The target is a type III secretion system flagellar brake protein YcgR PilZN domain-containing protein from Nitrospinota, and the binder is a nanobody. Residues are numbered sequentially along each chain.

Target sequence: MAIESADIPFVMGQKVTATIRGEVFSVCIRGWLKGQYVITDLPKVGGDVYRVAPQTGVQIHFIKDGLFVNFKSSASYALAQAISLLVIEYPRNADMHNLRKFERFKANIPATFFMKKVIKNLKIPELSGISAQAGR

Starting binder sequence: QVQLQESGGGLVQPGGSLRLSCAASGLTSSILFMSWYRQAPGKERELVATTLQDPSLTQYADSVKGRFTISRDNAKNTVSLQMNSLKPEDTAVYYCNLGVDRGFGSVEYWGQGTQVTVSS

Backbone model:
């Protein structure tokens, strides 16, 4: 049994949509460690901190360079004092669509039919130089 | 059953404008992204514009930046593409595309396409 983590191309400051209890927020990625955590801004409503309890569901989606990324995770911890950050679990799976690249099968496939290109993590050994660093 | 209806295509002279619209019906869950693609004869289908639930999360193909504007109306489940300063190179069939939330992932739906022809 292998433990998997999605290979998500986060970028510091990436704007994302966070959906929490059906409410939609715009926040930025502030850090991550693959297989461990993702850090975002803590959402606010009317200038006030939006309270997020541990284990609350958090759905994140964003687009970067034509790649649509969507995943569901859960809150681990929120900081709501001098700094306002939300820590969520790093997702095991992510739904990724490369919206800029589209491969078409030849003949016998109607022009309106397209294979969804889902970037799912195949088991790929991680290289030591690939652990891109949060916050650096 | 999900259905997409495109409209707004047609024949226009270079420098003209068109507004495409795509209305979705039969949806049972939220739309995560809405996109327009185009395909010219003999070419691959290419992404023109994409917008997420937050309209600040919008991307355009380089060839249309500054000329085209994508917008969505979430109450009506409609996405539009305002196309200004049209060029002969914009001639293509334009398709709307939706990504709809389905548990841990999303499922894409496609319209049947609407023809845009830019010709003098």

The structures here, and every statement about how well something binds, are computed predictions; none has been measured in a laboratory.

## Mutant 1: D54E

Problem: D54 lies in CDR2 of the binder. Could you kindly advise me whether D54E is predicted to weaken or strengthen the grip of this binder on the target?

Solution: It weakens it, by a large predicted margin, so D54 stays. D54 hydrogen-bonds to the target's S26; E54 only rests against it. The modelled pose also shifts, and contacts disappear elsewhere: L47 with R100, S56 with K15, and the backbone of G103 with K72. Glutamate carries the same charge on a longer side chain, so the extra length probably spoils the fit.

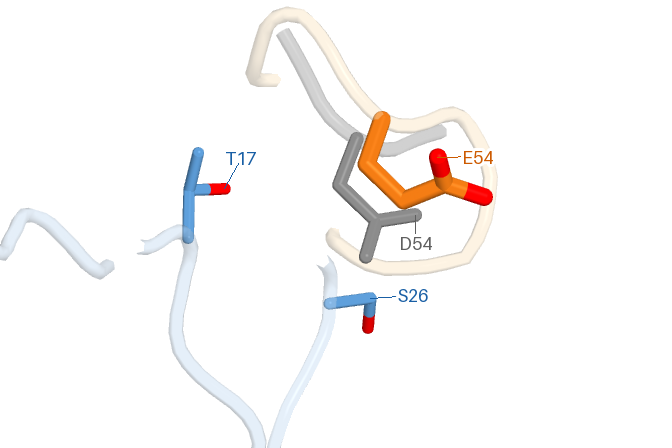
Close-up of D54E, the old binder laid onto the new pose, with the old side chain gray, the new one orange and target residues T17 and S26 blue. Here and below, any dashes link polar atoms that lie close in one sampled model; only those that persist from model to model count as bonds in the text.

## Mutant 2: L52Y

Problem: L52 is also in CDR2. Is the L52Y variant predicted to be worse at binding the target than the running best, which is still the starting design?

Solution: Yes, much worse, and L52 is kept. L52 sits among the target's H61, F62, I63 and F68. With tyrosine there, the model no longer settles on a reliable arrangement, so no new contacts can be described with confidence. A plausible reason is size: the bulky ring may not fit where leucine does.

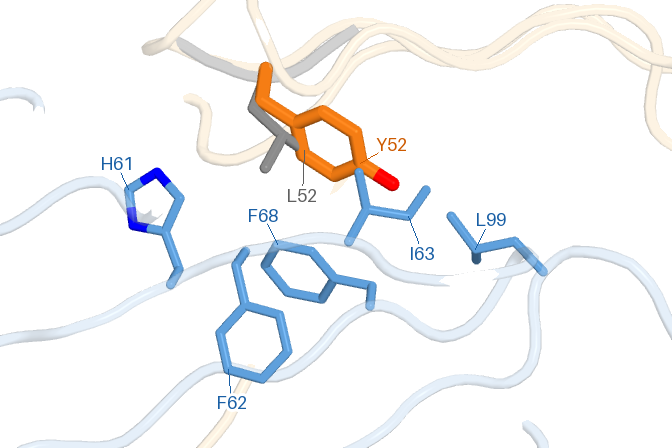
Close-up of L52Y, the variant laid onto the earlier design's pose, with target residues H61, F62, I63, F68 and L99.

## Mutant 3: S106R

Problem: S106 is in CDR3. Claim: the S106R variant and the running best are predicted to bind the target about equally. True or false?

Solution: True, about equally, so the running best is left unchanged. S106 hydrogen-bonds to the target's D95 and H97 through its side chain, and to D95 again through its backbone. R106 gives up those hydrogen bonds, but lies against both residues and forms a salt bridge with D95 in a shifted pose. The attraction between opposite charges may roughly repay the lost hydrogen bonds.

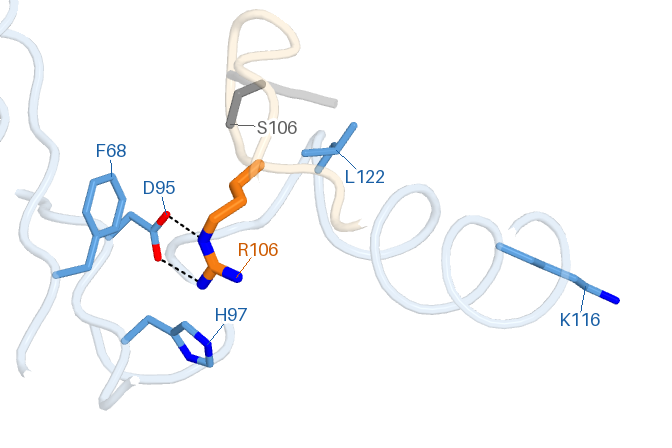
Close-up of S106R, with target residues F68, D95, H97, K116 and L122.

## Mutant 4: F33S

Problem: F33 belongs to CDR1. Could you kindly advise me whether F33S is expected to weaken or strengthen the binder's grip on the target?

Solution: It weakens it, and the predicted loss is large; F33 remains. The phenylalanine ring lies against the target's F68, H97 and L99. Serine leaves the model without a trustworthy pose, so its own contacts are unknown. Serine is small and polar, and probably cannot replace the greasy surface that the ring offers F68 and L99.

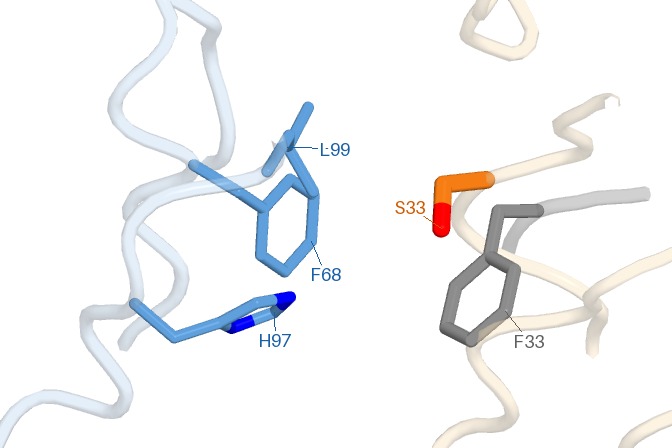
Close-up of F33S, with target residues F68, H97 and L99.

## Mutant 5: L32F

Problem: L32 is the neighbour of F33 in CDR1. Is the L32F variant predicted to be worse at binding the target than the running best?

Solution: Yes, it is worse, and L32 is retained. L32 touches only the target's F68, whereas F32 reaches Q59, H61, F68 and N70 of the target. Yet the pose moves, and L52 loses its contact with H61. The larger ring may gain its extra contacts by disturbing neighbours that already fit.

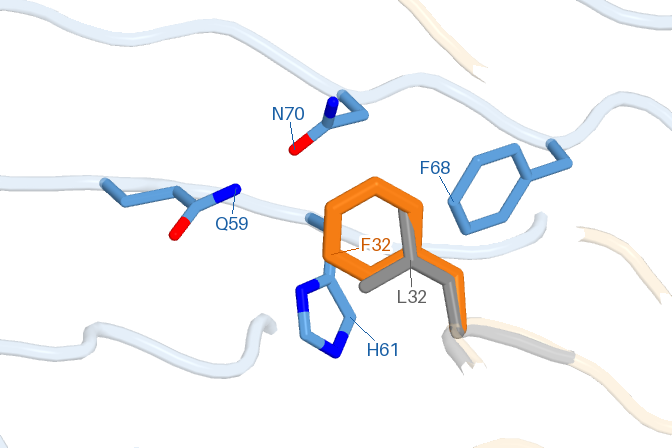
Close-up of L32F, the old binder laid onto the new pose, with target residues Q59, H61, F68 and N70.

## Mutant 6: L52E

Problem: Back in CDR2, leucine gives way to a charged residue. Claim: the L52E variant and the running best are predicted to bind the target about equally. True or false?

Solution: False; the variant is predicted to bind better, and E52 is carried forward. L52 packs against H61, F62, I63 and F68. E52 keeps the first three, lets go of F68, and adds hydrogen bonds to T17 and H61. As the pose shifts, L32 gains H61 and L57 gains F62, while S56 loses its hydrogen bond to K15, L57 loses V16 and W110 loses F102. The likely benefit is polarity: glutamate can hydrogen-bond to these target residues, which leucine cannot.

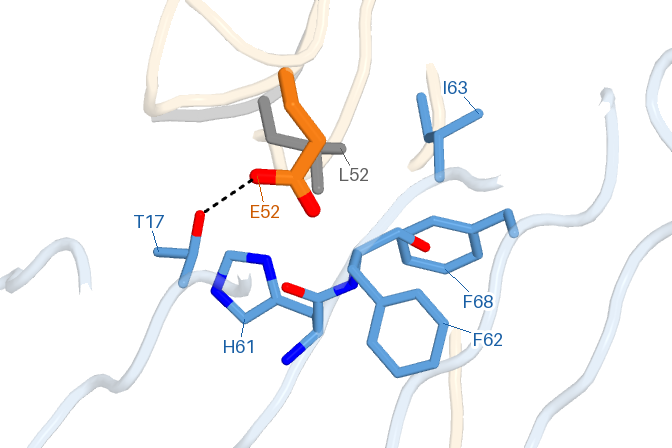
Close-up of L52E, with target residues T17, H61, F62, I63 and F68.

## Mutant 7: L32I

Problem: The running best now carries E52. Could you kindly advise me whether L32I is predicted to weaken or strengthen its grip on the target?

Solution: It weakens it, again by a large predicted margin, and L32 stays. In this background L32 lies against the target's H61 and F68. Isoleucine yields no dependable pose, so the contacts cannot explain the result. The two side chains are equally greasy and equal in size, differing only in where they branch; shape may therefore matter here.

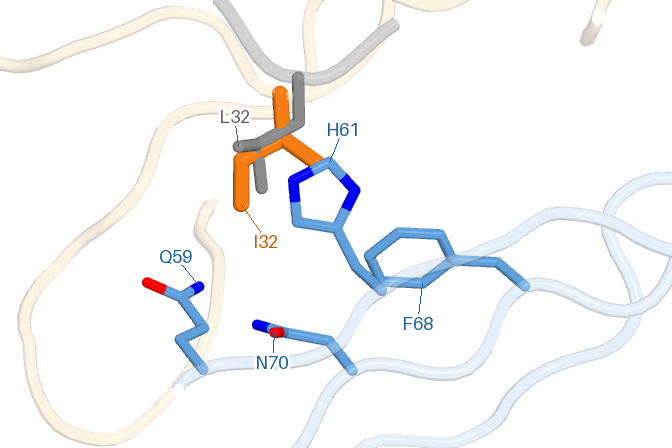
Close-up of L32I, with target residues Q59, H61, F68 and N70.

## Mutant 8: L32F

Problem: The phenylalanine returns, this time alongside E52. Is the L32F variant predicted to be worse at binding the target than the running best?

Solution: Yes, far worse, so L32 is kept. F32 holds H61 and F68 and adds the target's Q59 and N70, while F33 picks up I63. Against that, the pose shifts, binder residue Q53 loses its hydrogen bond to H61, and L57 loses F62. The bulkier ring may be displacing CDR2, though these contacts alone hardly account for so large a drop.

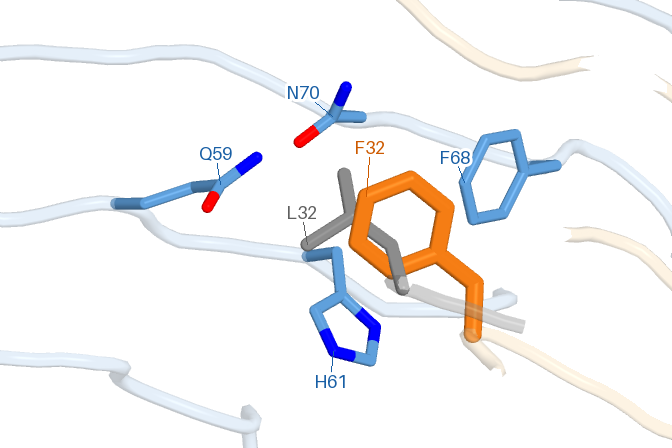
Close-up of L32F in the E52 background, with target residues Q59, H61, F68 and N70.

## Mutant 9: S106T

Problem: Position 106 in CDR3 now receives a close relative of serine. Claim: the S106T variant and the running best are predicted to bind the target about equally. True or false?

Solution: False; the variant is predicted to bind better, and T106 joins E52 in the running best. S106 hydrogen-bonds to D95 and H97. T106 keeps hydrogen bonds to both, adds one to N70, and packs against F68 and H97. In the shifted pose, binder residue D101 also hydrogen-bonds to the target's Q59. Threonine keeps serine's hydroxyl and adds a methyl group, which probably lets it bond and pack at once.

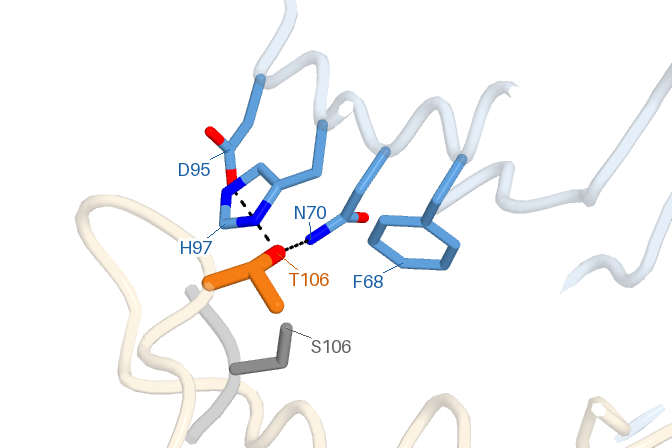
Close-up of S106T, with target residues F68, N70, D95 and H97.

## Mutant 10: Q59Y

Problem: The binder's own Q59 sits at the end of CDR2. Could you kindly advise me whether Q59Y is expected to weaken or strengthen the grip on the target?

Solution: It weakens it, so the binder keeps Q59. That side chain packs on I63 and hydrogen-bonds to the backbone of G66. Y59 lies against D65, G66 and R100 without a hydrogen bond. The pose shifts: S56 gains a hydrogen bond to K15 and L57 gains V16, but T106 loses its hydrogen bond to N70 and its backbone bond to H97. Swapping a hydrogen-bonding amide for a large ring is probably a poor exchange here.

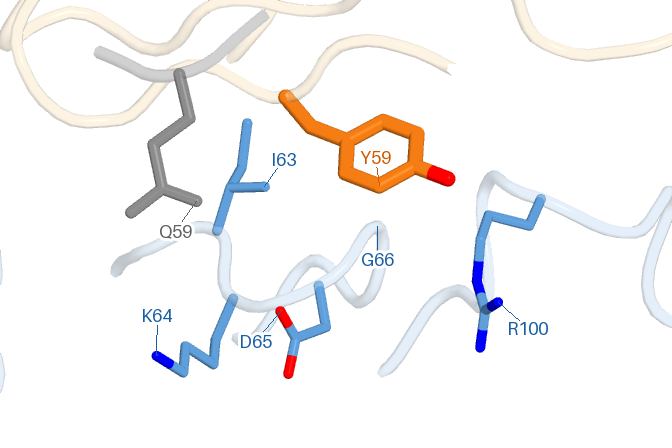
Close-up of Q59Y, with target residues I63, K64, D65, G66 and R100.

## Mutant 11: L32F

Problem: With E52 and T106 both present, phenylalanine is placed at position 32 again. Is the L32F variant predicted to be worse at binding the target than the running best?

Solution: No, it is equivalent, and L32 is left in place. L32 already touches H61, F68 and N70; F32 adds only the target's Q59. The pose shifts and three hydrogen bonds vanish: Q53 to H61, D101 to the target's Q59, and T106 to N70. Those losses would suggest a decline, so the contacts do not explain the even result.

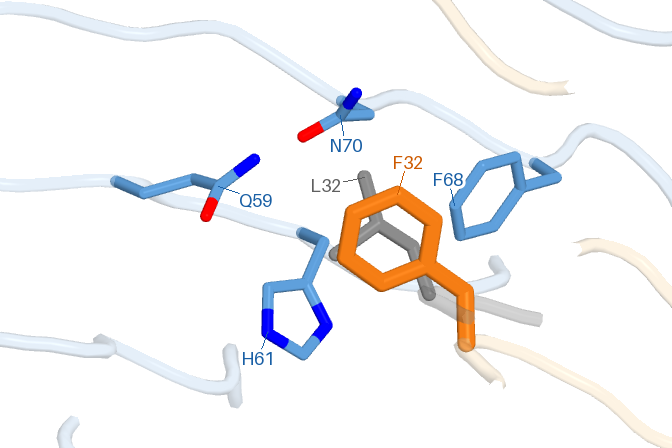
Close-up of L32F in the E52 and T106 background, with target residues Q59, H61, F68 and N70.

## Mutant 12: S56T

Problem: S56 is at the edge of CDR2. Claim: the S56T variant and the running best are predicted to bind the target about equally. True or false?

Solution: True, about equally, so S56 stays. Serine makes only a slight contact with the target's K15, and threonine does the same despite a shift in pose. One extra methyl group probably matters little where the side chain has so little to touch.

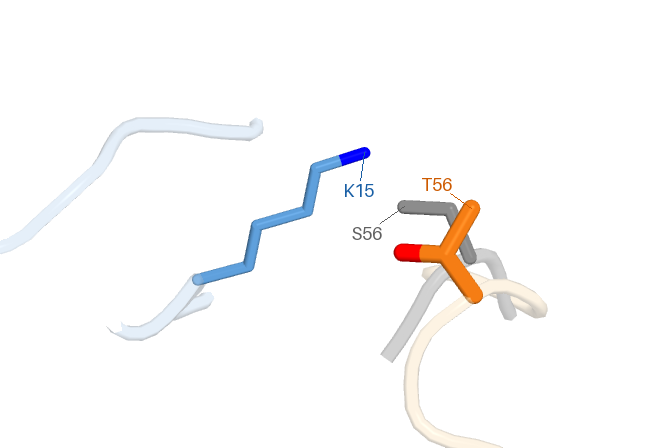
Close-up of S56T, with target residue K15.

## Mutant 13: F33I

Problem: Position 33 in CDR1 is given a side chain that is greasy but not aromatic. Could you kindly advise me whether F33I is predicted to weaken or strengthen the grip on the target?

Solution: It weakens it, with a large predicted loss, and F33 is kept. F33 packs on F68 and L99; I33 keeps both and adds I63. Elsewhere, D101 loses its hydrogen bond to the target's Q59 and T106 loses its backbone bond to H97 as the pose shifts. Greasiness alone seems insufficient, and the size or aromatic character of phenylalanine may be what counts.

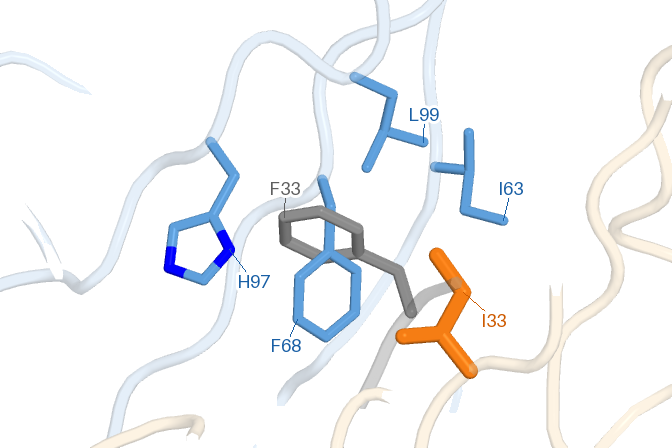
Close-up of F33I, with target residues I63, F68, H97 and L99.

## Mutant 14: S56Q

Problem: Position 56 now takes a longer polar side chain. Is the S56Q variant predicted to be worse at binding the target than the running best?

Solution: No, it is equivalent, and S56 remains. Q56 packs against K15, which serine only grazes. The shifted pose also brings Y37 onto F102 and gives the backbone of F104 a hydrogen bond to K106. None of this moves the prediction, perhaps because contact with K15 at this edge adds little.

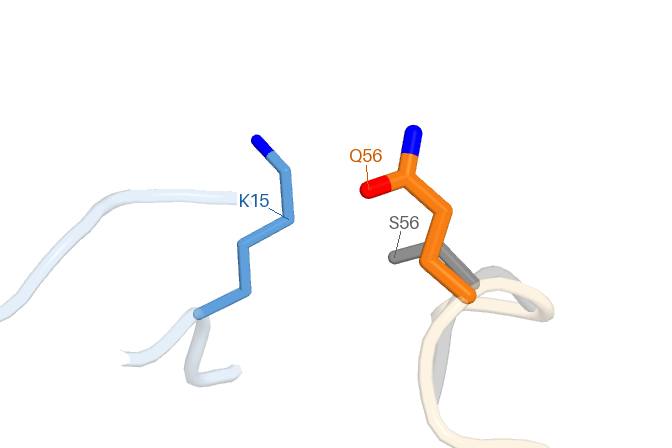
Close-up of S56Q, with target residue K15.

## Mutant 15: S35E

Problem: S35 is in CDR1. Claim: the S35E variant and the running best are predicted to bind the target about equally. True or false?

Solution: False; the variant is predicted to bind far worse, so S35 is retained. Serine makes only a light contact with the target's L99. Glutamate leaves the model with no reliable pose to read. A larger, charged side chain beside a greasy leucine is probably unwelcome.

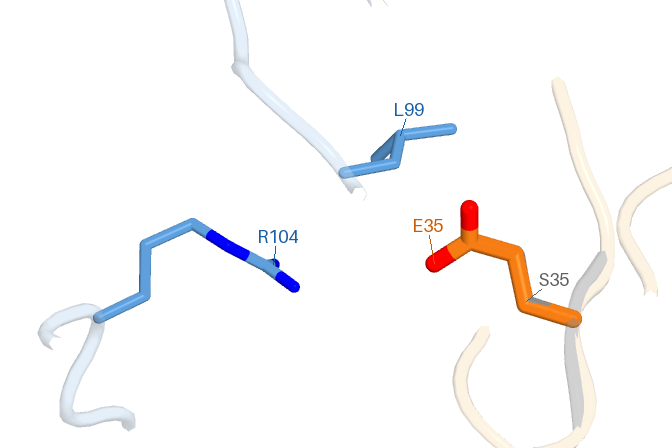
Close-up of S35E, the variant laid onto the earlier design's pose, with target residues L99 and R104.

## Mutant 16: L57M

Problem: L57 is in CDR2, next to S56. Could you kindly advise me whether L57M is predicted to weaken or strengthen the grip on the target?

Solution: It strengthens it, and M57 joins E52 and T106 in the running best. L57 packs on K15 and F62; M57 keeps F62 and exchanges K15 for V16 in a shifted pose. Methionine, also greasy, may gain from meeting greasy V16 rather than charged K15, though so small a change explains the gain only in part.

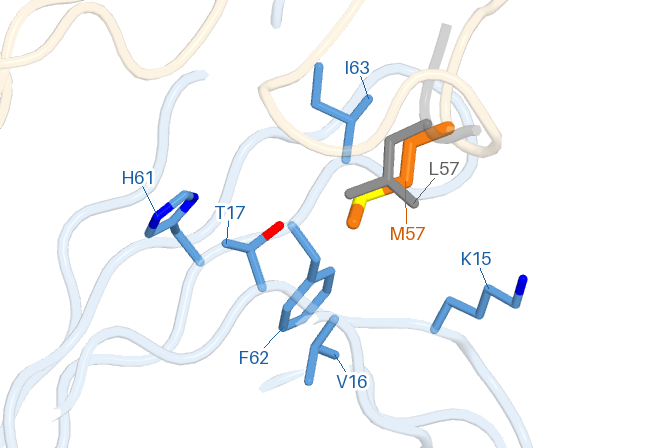
Close-up of L57M, with target residues K15, V16, T17, H61, F62 and I63.

## Mutant 17: L32F

Problem: Phenylalanine is tried at position 32 with M57 now in place. Is the L32F variant predicted to be worse at binding the target than the running best?

Solution: Yes, it is worse, and L32 stays. L32 packs on H61 and F68; F32 adds the target's Q59 and N70, and M57 gains K15. The pose shifts, however, and T106 loses its hydrogen bond to N70. The ring's added contacts probably come at the expense of that bond.

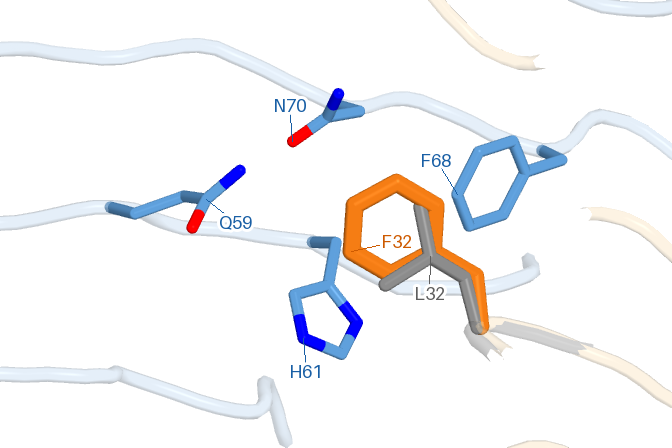
Close-up of L32F in the M57 background, the old binder laid onto the new pose, with target residues Q59, H61, F68 and N70.

## Mutant 18: Q59Y

Problem: Tyrosine is also placed at binder position 59 in the M57 background. Claim: the Q59Y variant and the running best are predicted to bind the target about equally. True or false?

Solution: False; the variant is predicted to bind worse, so Q59 is kept. Q59 packs on D65 and hydrogen-bonds to the backbone of G66 and to R100. Y59 touches all three residues but makes no hydrogen bond to them, and the pose shifts. Lost polar bonding is the likely cost.

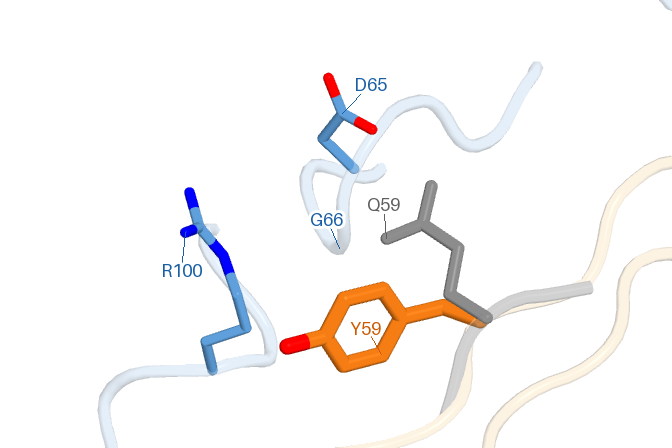
Close-up of Q59Y in the M57 background, the old binder laid onto the new pose, with target residues D65, G66 and R100.

## The overall best

The best design carries L52E, S106T and L57M, and is predicted to bind far better than the starting design.

Final binder sequence: QVQLQESGGGLVQPGGSLRLSCAASGLTSSILFMSWYRQAPGKERELVATTEQDPSMTQYADSVKGRFTISRDNAKNTVSLQMNSLKPEDTAVYYCNLGVDRGFGTVEYWGQGTQVTVSS

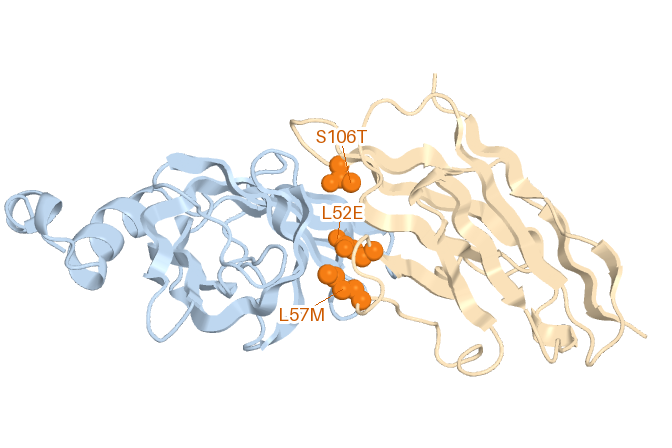
The whole final complex, target pale blue and binder pale orange, with the side chains that differ from the start shown as orange spheres.

## What the target wants

Problem: What do the predictions favor in a binder for this target?

Solution: They favor a greasy centre ringed by well-placed polar groups. In CDR1, position 33 calls for phenylalanine against F68 and L99, since neither serine nor isoleucine replaces it. Position 32 favors leucine: isoleucine fares far worse, and phenylalanine ranges from equal to far worse, never better. Position 35 should not take a glutamate.

In CDR2, position 52 favors glutamate, which reaches T17 and H61, while tyrosine is to be avoided. Position 54 wants the shorter acid, aspartate, beside S26. Position 57 suits a greasy side chain, with methionine ahead of leucine, and position 59 wants glutamine's hydrogen bonds rather than tyrosine's ring. Position 56 tolerates serine, threonine or glutamine, so it offers little to gain from these.

In CDR3, position 106 favors threonine, which both packs and hydrogen-bonds around F68, N70, D95 and H97; arginine merely matches serine there. E108, modelled with a salt bridge to R104 and a hydrogen bond to H97, looks useful but was never varied. More contacts did not reliably mean a better prediction: F32 and I33 both gained neighbours without improving the design.